One arginine stood out from a helix of our target, a bacterial RidA family protein, and the starting nanobody met it with a pair of aspartates. Every structure and binding effect here was computed, so take them as informed guesses rather than measurements.

The target sequence was: MSSSQHPYSLAFEKDGVVYISGATSIDYATHQPVEGDAQAVDAALDEVERRLRSVGLELRHIVKATYFLVDLGLREHANRQFETRFQDPRPARTVVGVAANPYGGKCVIDVIAHR

The nanobody, numbered sequentially along its chain, began as: QVQLQESGGGLVQAGGSLRLSCAVSGSDISKYDLDWYRQAPGKQRELVASLFRGGQTYYADSVKGRFTITRDNAKNTVYLQMNSLKPEDTAVYYCHAIRYNPKGPYSRAEYWGQGTQVTVSS

The predicted pose of the binder on its target:
């Protein structure tokens, strides 16, 4: 049982297109932010992966990812992640700097995936 | 190290049942999200069923209502009960375990079994 009384869907599918809500770089058992830079970028994508798997999809189904970073220096870690976790052709990507993310997370990722 | 070993595959007539087992050694399965995948000749590997740490399940549409994923933490084993089998279910079935540990030195660990053949004859 999750504390998932969100006013929105974590994963929403319509006509074979799946929209994943922004996944924050936190430990979802404690809601504490992940503090390492590379670890935060990894934690956010790992939560995206978990949400995709809940509807039977995998990272390879992602067509667009948006990264919200509290520090654009983290983009280096996002680049390395893209190289190691995705096969060609890699998803389209937007990276943007933000003042803050929920729970003090360094990174939020949302994605659009196709079945 | 962590190892996954499938068993219980074989030849079965259409309409029959099989139970696949995946014994895990080297780690406690309660720490993992657990899956069964299958791969038919000439096809991509596909997700069949998942059992998440919180108890939520997922089933592919092609197996929903016929297959059930369960686990026995005391035996450190995950199962796939396959009922009402069809020739289209013929494939190599793989056990898969994935763990997320965002506070550890590496946030993700993933393991695959060697596979067990299931053949469903008309």
């Amino acid at each position: 049982m999750s504390s998932s009384q969100h006013p929105y869907s974590l994963a929403f599918e319509k006509d074979g297109v799946v929209y994943i809500s922004g996944a924050t770089s936190i430990d979802y058992a404690t809601h504490q932010p992940v503090e390492g830079d590379a670890q935060a970028v990894d934690a956010a994508l790992d939560e995206v992966e978990r949400r995709l798997r809940s509807v039977g999809l995998e990272l390879r189904h992602i067509v667009k990812a948006t990264y919200f970073l509290v520090d654009l220096g983290l983009r280096e870690h996002a680049n390395r992640q893209f190289e190691t976790r995705f096969q060609d052709p890699r998803p389209a990507r937007t990276v943007v700097g933000v003042a803050a993310n929920p729970y003090g997370g360094k990174c939020v990722i949302d994605v659009i995936a196709h079945r | 190290q962590v190892q996954l070993q499938e068993s219980g595959g074989g030849l079965v007539q259409a309409g029959g049942s099989l139970r696949l087992s995946c014994a895990v050694s080297g780690s406690d399965i309660s720490k993992y999200d657990l899956d069964w995948y299958r791969q038919a000749p000439g096809k991509q590997r596909e997700l069949v069923a998942s059992l998440f740490r919180g108890g939520q399940t997922y089933y592919a549409d092609s197996v929903k209502g016929r297959f059930t994923i369960t686990r026995d933490n005391a035996k450190n084993t995950v199962y796939l009960q396959m009922n009402s089998l069809k020739p289209e279910d013929t494939a190599v079935y793989y056990c898969h375990a994935i763990r997320y540990n965002p506070k550890g030195p590496y946030s993700r660990a993933e393991y695959w079994g060697q596979g067990t053949q299931v053949t469903v004859s008309s």

That arginine was target R53, salt-bridged to binder D33 and D35 in CDR1. In CDR2, binder F52 and Y58 covered the target from R53 to G56. In CDR3, binder Y100, S107 and R108 gathered around acidic target D46 and E49, while P102 rested on target D27. Each trial mutated the best design so far, which I'll call the parent sequence.

In trial 1, there was reason to expect that D33S+Y58D+Y106R made binding much weaker. Serine removed a charge that had paired with target R53, aspartate replaced a ring lying on target V55 and G56, and arginine replaced a tyrosine grazing target Q39. No reliable complex emerged, and no single mutation could be blamed.

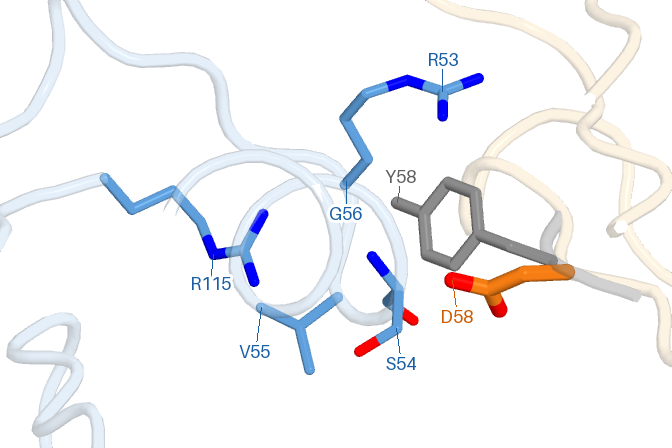
Y58D is overlaid on the parent pose, old side chain gray and new orange, with target R53 to G56 and R115 in blue. Dashes in these pictures mark polar contacts in a single prediction; the description keeps to bonds found in a majority of the models.

In trial 2, variant S50W+Y100R+S107K behaved as a badly compromised binder in the prediction. Binder S50 had skimmed target R53, while Y100 and S107 had hydrogen-bonded to target E49 and D46, respectively. Positive charges might seem suited to those acids, but together with the bulky tryptophan they left the binder without a convincing placement.

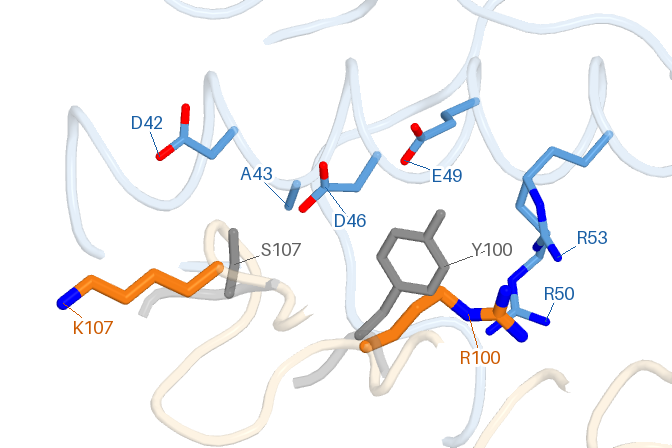
Y100R+S107K is overlaid on the parent pose near target D46 and E49.

Carrying Y58F+I98F+Y100F, the binder of trial 3 was predicted to bind far worse than the parent sequence. Both tyrosines lost their hydroxyls, possibly costing Y100 its hydrogen bond to target E49, and position 98 grew beside target E49 and R53. The new contacts could not be established.

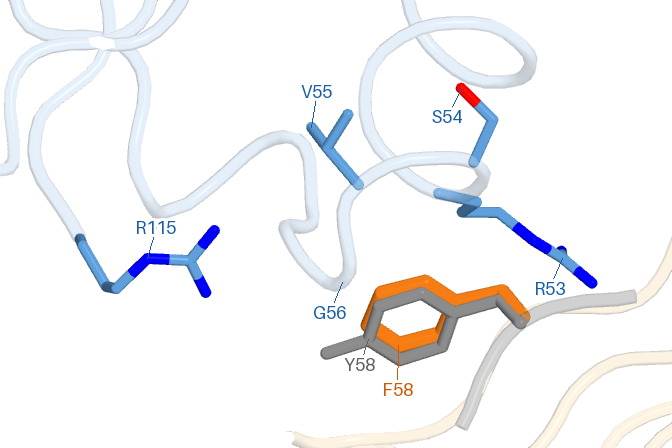
Y58F is shown with target R53 to G56 and R115.

In trial 4, Y100F+S107E+R108L sharply lowered modelled binding. Leucine could not reproduce the salt bridges from binder R108 to target D46 and E49, and glutamate put an acid where serine had bonded to D46. Charge mismatch was a plausible cause, though the variant's position was uncertain.

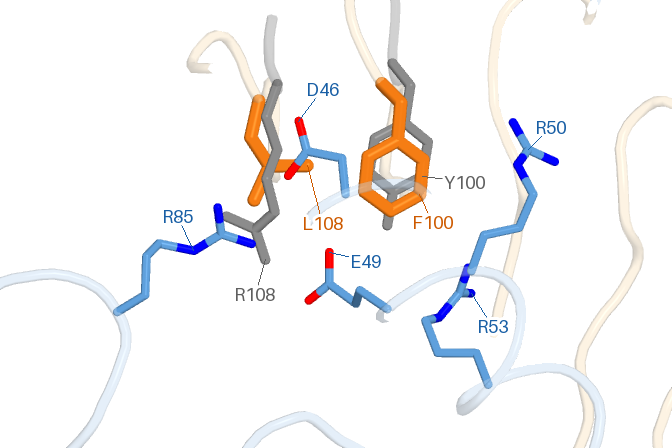
Y100F+R108L is overlaid on the parent pose near target D46, E49 and R85.

Versus the parent sequence, the Y100K variant of trial 5 was probably much the weaker binder. The tyrosine had lain against target D46 and bonded to E49, whereas lysine gave no dependable arrangement. Apparently a complementary charge could not stand in for the ring and its hydroxyl.

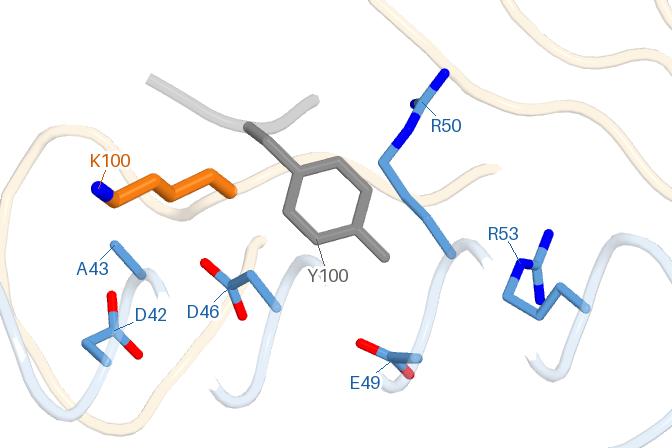
Y100K is shown with target D46, E49, R50 and R53.

So here was the deal with Y100M in trial 6: it was predicted to bind far worse. Methionine offered target D46 a flexible, greasy chain in place of a flat ring, and offered E49 no hydroxyl. No clear complex formed, suggesting that hydrophobic bulk was not enough.

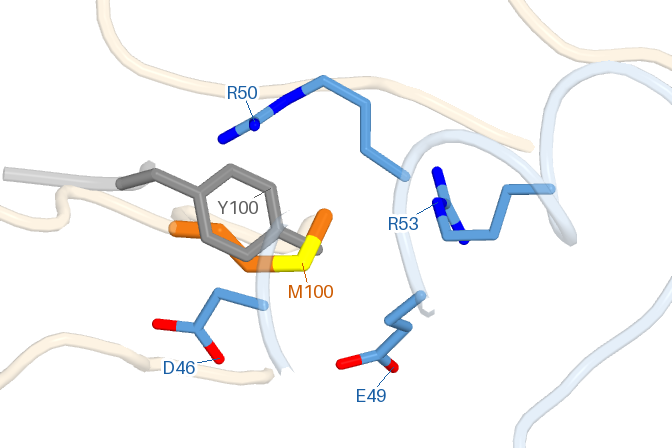
Y100M is shown beside target D46, E49, R50 and R53.

In trial 7, there was reason to expect that I98E greatly weakened binding. The isoleucine had only brushed target E49 and R53. A glutamate might have paired with the arginine, but perhaps suffered more from the neighbouring acid; without a trustworthy structure, that remained a guess.

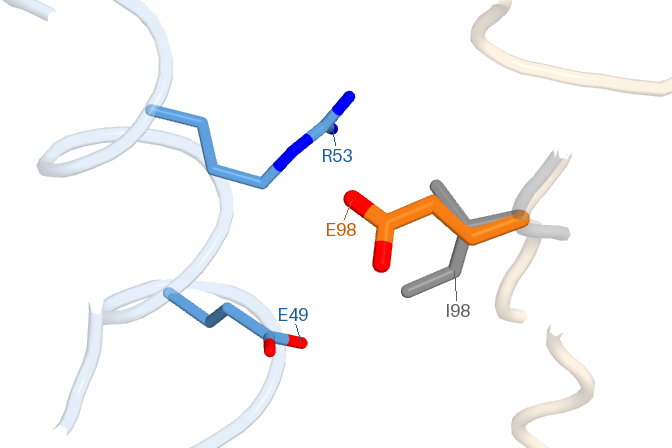
I98E is overlaid on the parent pose near target E49 and R53.

Variant D35E+Y58A+I98S, in trial 8's successor position, is best taken in order, so first came trial 8: variant Q56E behaved, by prediction, as the equal of the parent sequence. Binder Q56 had just reached target S54, and the glutamate made no lasting contact, so little seemed to be at stake. The mutation was not kept.

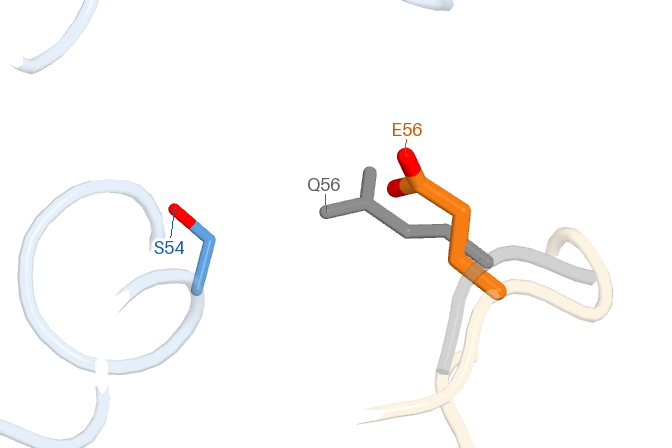
Q56E is shown with target S54.

Carrying D35E+Y58A+I98S in trial 9, the binder was expected to bind far worse. The acid paired with target R53 became longer, the ring over target V55 and G56 disappeared, and position 98 became small and polar. The binder could not be placed reliably, and the three effects could not be separated.

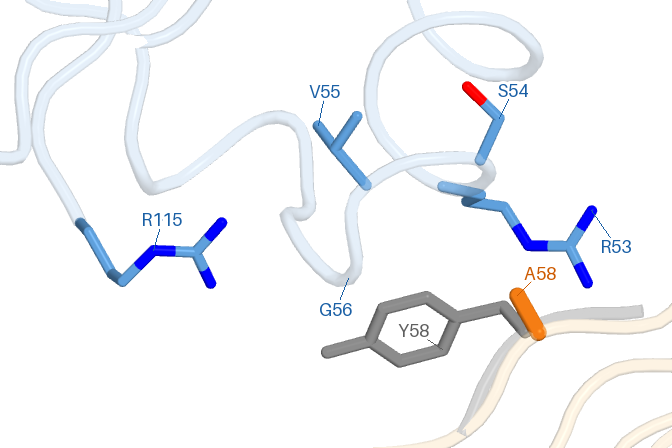
Y58A is overlaid on the parent pose near target V55 and G56.

In trial 10, G54A+Y100L+R108M lowered computed binding steeply. Binder G54 had no regular partner, but Y100 and R108 had both engaged target D46 and E49. Their nonpolar replacements could supply neither side-chain hydrogen bond nor salt bridge to those acids, which may explain why no credible complex appeared.

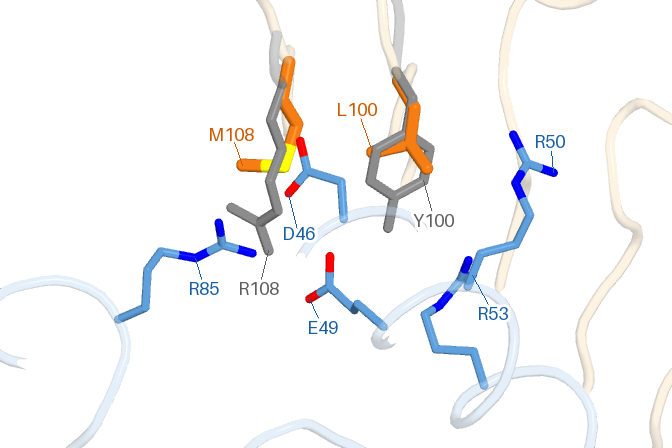
Y100L+R108M is overlaid on the parent pose near target D46, E49 and R85.

Versus the parent sequence, the Y58M variant of trial 11 was predicted to be the weaker binder. Tyrosine had covered target V55 and G56, and with methionine the docking became uncertain. That counted against methionine in this setting, without proving that a ring was required.

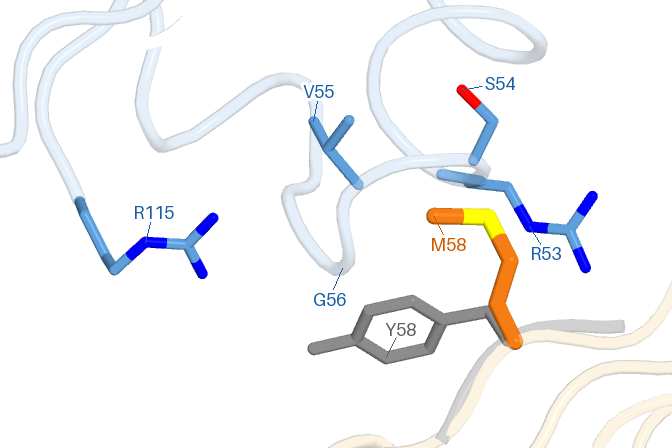
Y58M is overlaid on the parent pose near target V55, G56 and R115.

The story with G104D in trial 12 was that modelled binding stayed about the same. The glycine's faint touch on target Q39 vanished. Elsewhere, binder Y37 met target E58, the binder R45 backbone bonded to target R60, and binder Y58 bonded to target R115. These contacts brought no evident benefit, and the parent sequence stayed.

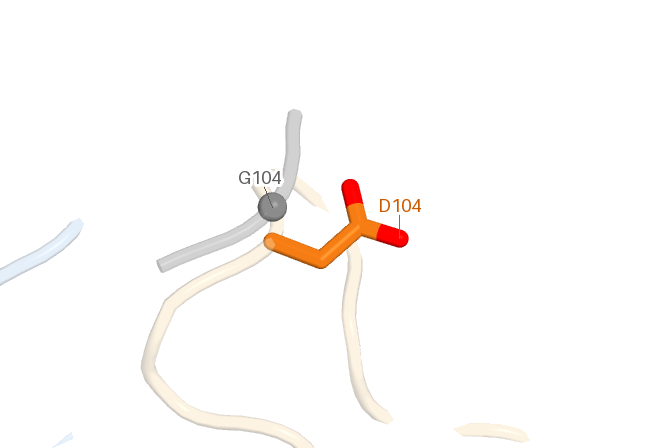
G104D is shown with no target residue close enough to draw.

In trial 13, there was reason to expect that R53Y weakened binding. This was the binder's own R53, in CDR2, which had held no consistent contact with the target. The tyrosine variant had no well-defined placement, so the contacts did not explain the loss.

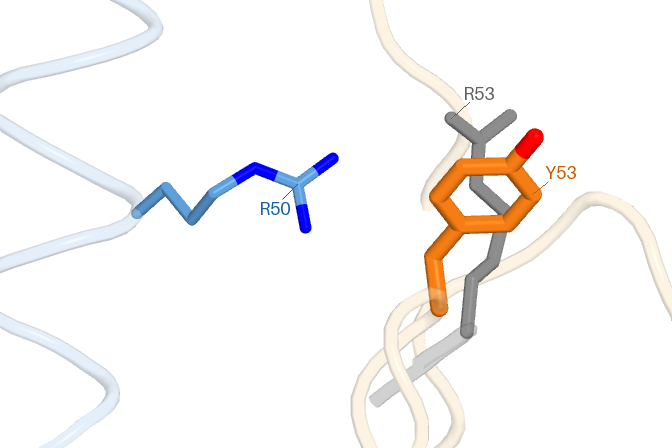
Binder R53Y is overlaid on the parent pose near target R50.

In trial 14, variant Q56E+P102F+P105G behaved as a greatly improved binder in the prediction. Where proline had rested on target D27 alone, F102 spread across I26, D27 and V34, a loop patch whose aliphatic side chains suit an aromatic ring. Binder E56 grazed target M1 and S2, and G105, like its predecessor, had no stable partner. Binder Y106 gained packing against target D46, while Y100 lost its bond to E49. Phenylalanine was the likeliest contributor, perhaps helped by a looser loop, but it was not tested alone. All three mutations entered the parent sequence.

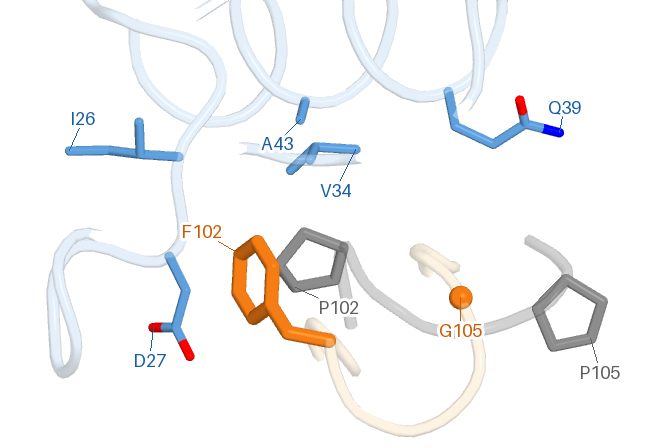
P102F+P105G is shown with target I26, D27, V34, Q39 and A43.

Carrying D35N+Y100F+F102I, the binder of trial 15 was predicted to bind far worse than this new parent sequence. Neutral N35 lost the salt bridge to target R53, F100 kept target D46 but let go of R50, and I102 reached only target D27. Binder F52 picked up target R50, apparently too little to offset losses in three places.

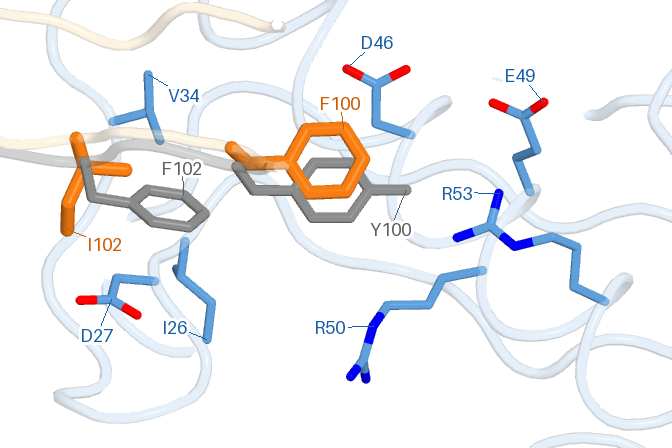
Y100F+F102I is shown with target I26, D27, V34, D46 and R50.

In trial 16, I29V+T57I+Y58N kept computed binding steady. Binder positions 29 and 57 had no persistent target contact before or after. The smaller N58 retained target S54 and V55 but released G56. Meanwhile binder L47 gained packing and a backbone hydrogen bond with target E58, and F52 left target M1. It looked like an even trade, and nothing was carried forward.

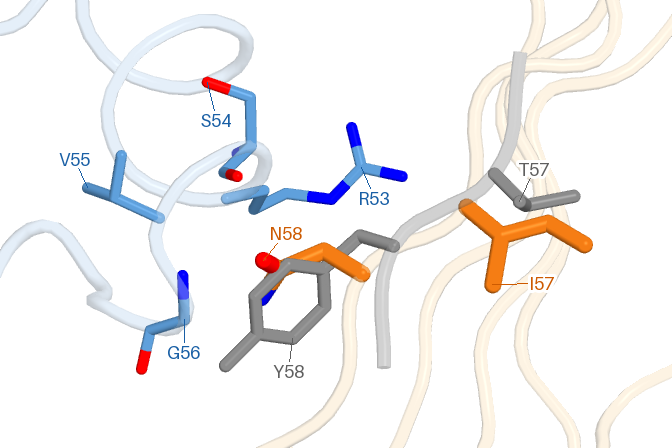
T57I+Y58N is shown with target R53 to G56.

Versus the parent sequence, the R53T variant of trial 17 was predicted to be the stronger binder. By now binder R53 sat near target R50, positive against positive. Threonine touched R50 only lightly, binder F52 settled against it, and Y100 regained its bond to target E49. Relief of repulsion seemed plausible, but tyrosine had also removed the charge and fared worse, so small size or the changed background probably mattered too. R53T was kept.

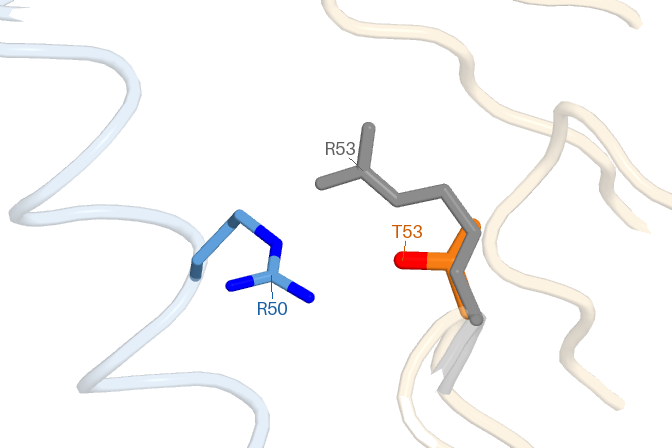
Binder R53T is shown with target R50.

So here was the deal with Y58G in trial 18: it was expected to bind better. Glycine gave up the ring's packing on target S54, V55 and G56, and merely skirted R53 and S54. Yet binder L47 gained packing and a backbone hydrogen bond with target E58, and binder D61 met target R115. Binder R45 lost its salt bridge to target E58, and Y100 and R108 lost their polar links to target E49. Perhaps removing the side chain let the framework settle closer, as a long methionine might not. Asparagine had brought similar L47 contacts without a gain, however, so this was only a partial explanation. Y58G joined the parent sequence.

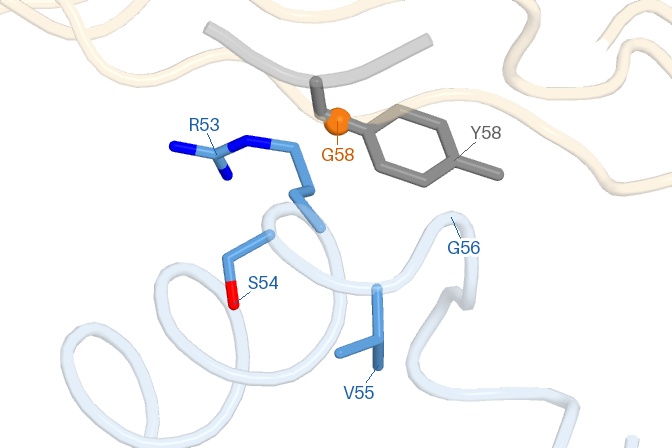
Y58G is shown with target R53 to G56.

In trial 19, there was reason to expect that S50I made binding weaker. Isoleucine pressed on target R53, which serine had scarcely reached, and binder Y37 gained a hydrogen bond to it. But that arginine lost its salt bridge with binder D33 and its hydrogen bond with Y100. The added bulk seemed to disturb its polar surroundings, even as binder K64 escaped the like charge of target R115. The mutation was dropped.

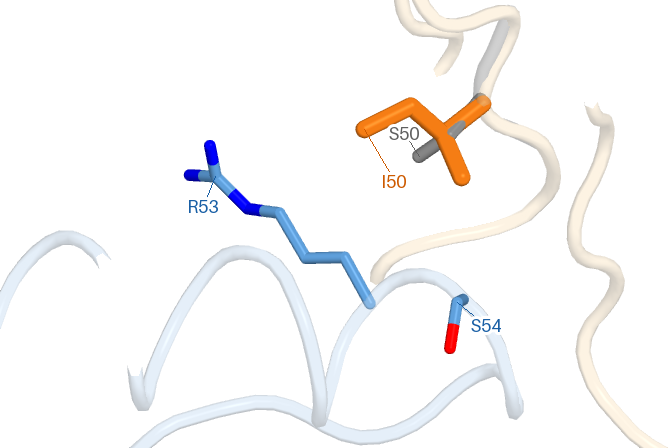
S50I is shown with target R53 and S54.

The best design overall came from trial 18 and carried R53T+Q56E+Y58G+P102F+P105G. Its interface was confidently modelled, and it was predicted to bind far better than the start.

Its sequence was: QVQLQESGGGLVQAGGSLRLSCAVSGSDISKYDLDWYRQAPGKQRELVASLFTGGETGYADSVKGRFTITRDNAKNTVYLQMNSLKPEDTAVYYCHAIRYNFKGGYSRAEYWGQGTQVTVSS

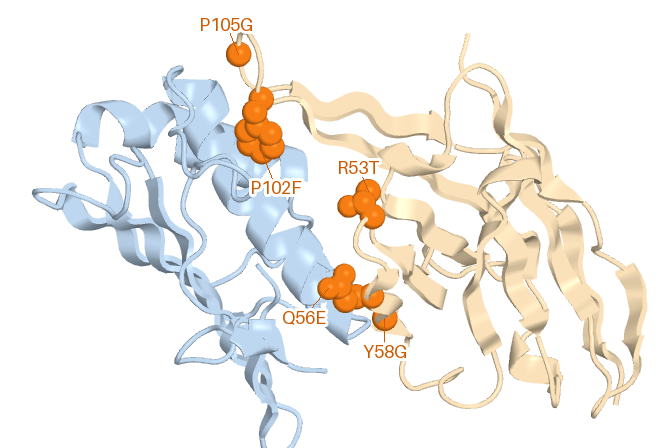
The final complex is shown with the target pale blue, the binder pale orange and the mutated side chains as orange spheres.

So what did this target want? The predictions favored aspartates at binder 33 and 35 around target R53, with F52 packed alongside and a small serine at 50. Around target D46 they favored tyrosines at binder 100 and 106 and a positive R108, and on the target's I26, D27 and V34 patch, an aromatic ring at binder 102. Several of these preferences rested on contacts or combined mutations alone.

In CDR2 they favored a small, neutral threonine at 53 and, in the later background, glycine at 58, with framework Q44, L47 and D61 reaching target R60, E58 and R115, respectively. They argued against replacing binder Y100, putting an acid at 98, crowding target R53 from position 50, or stripping the charges that paired with the target's helix.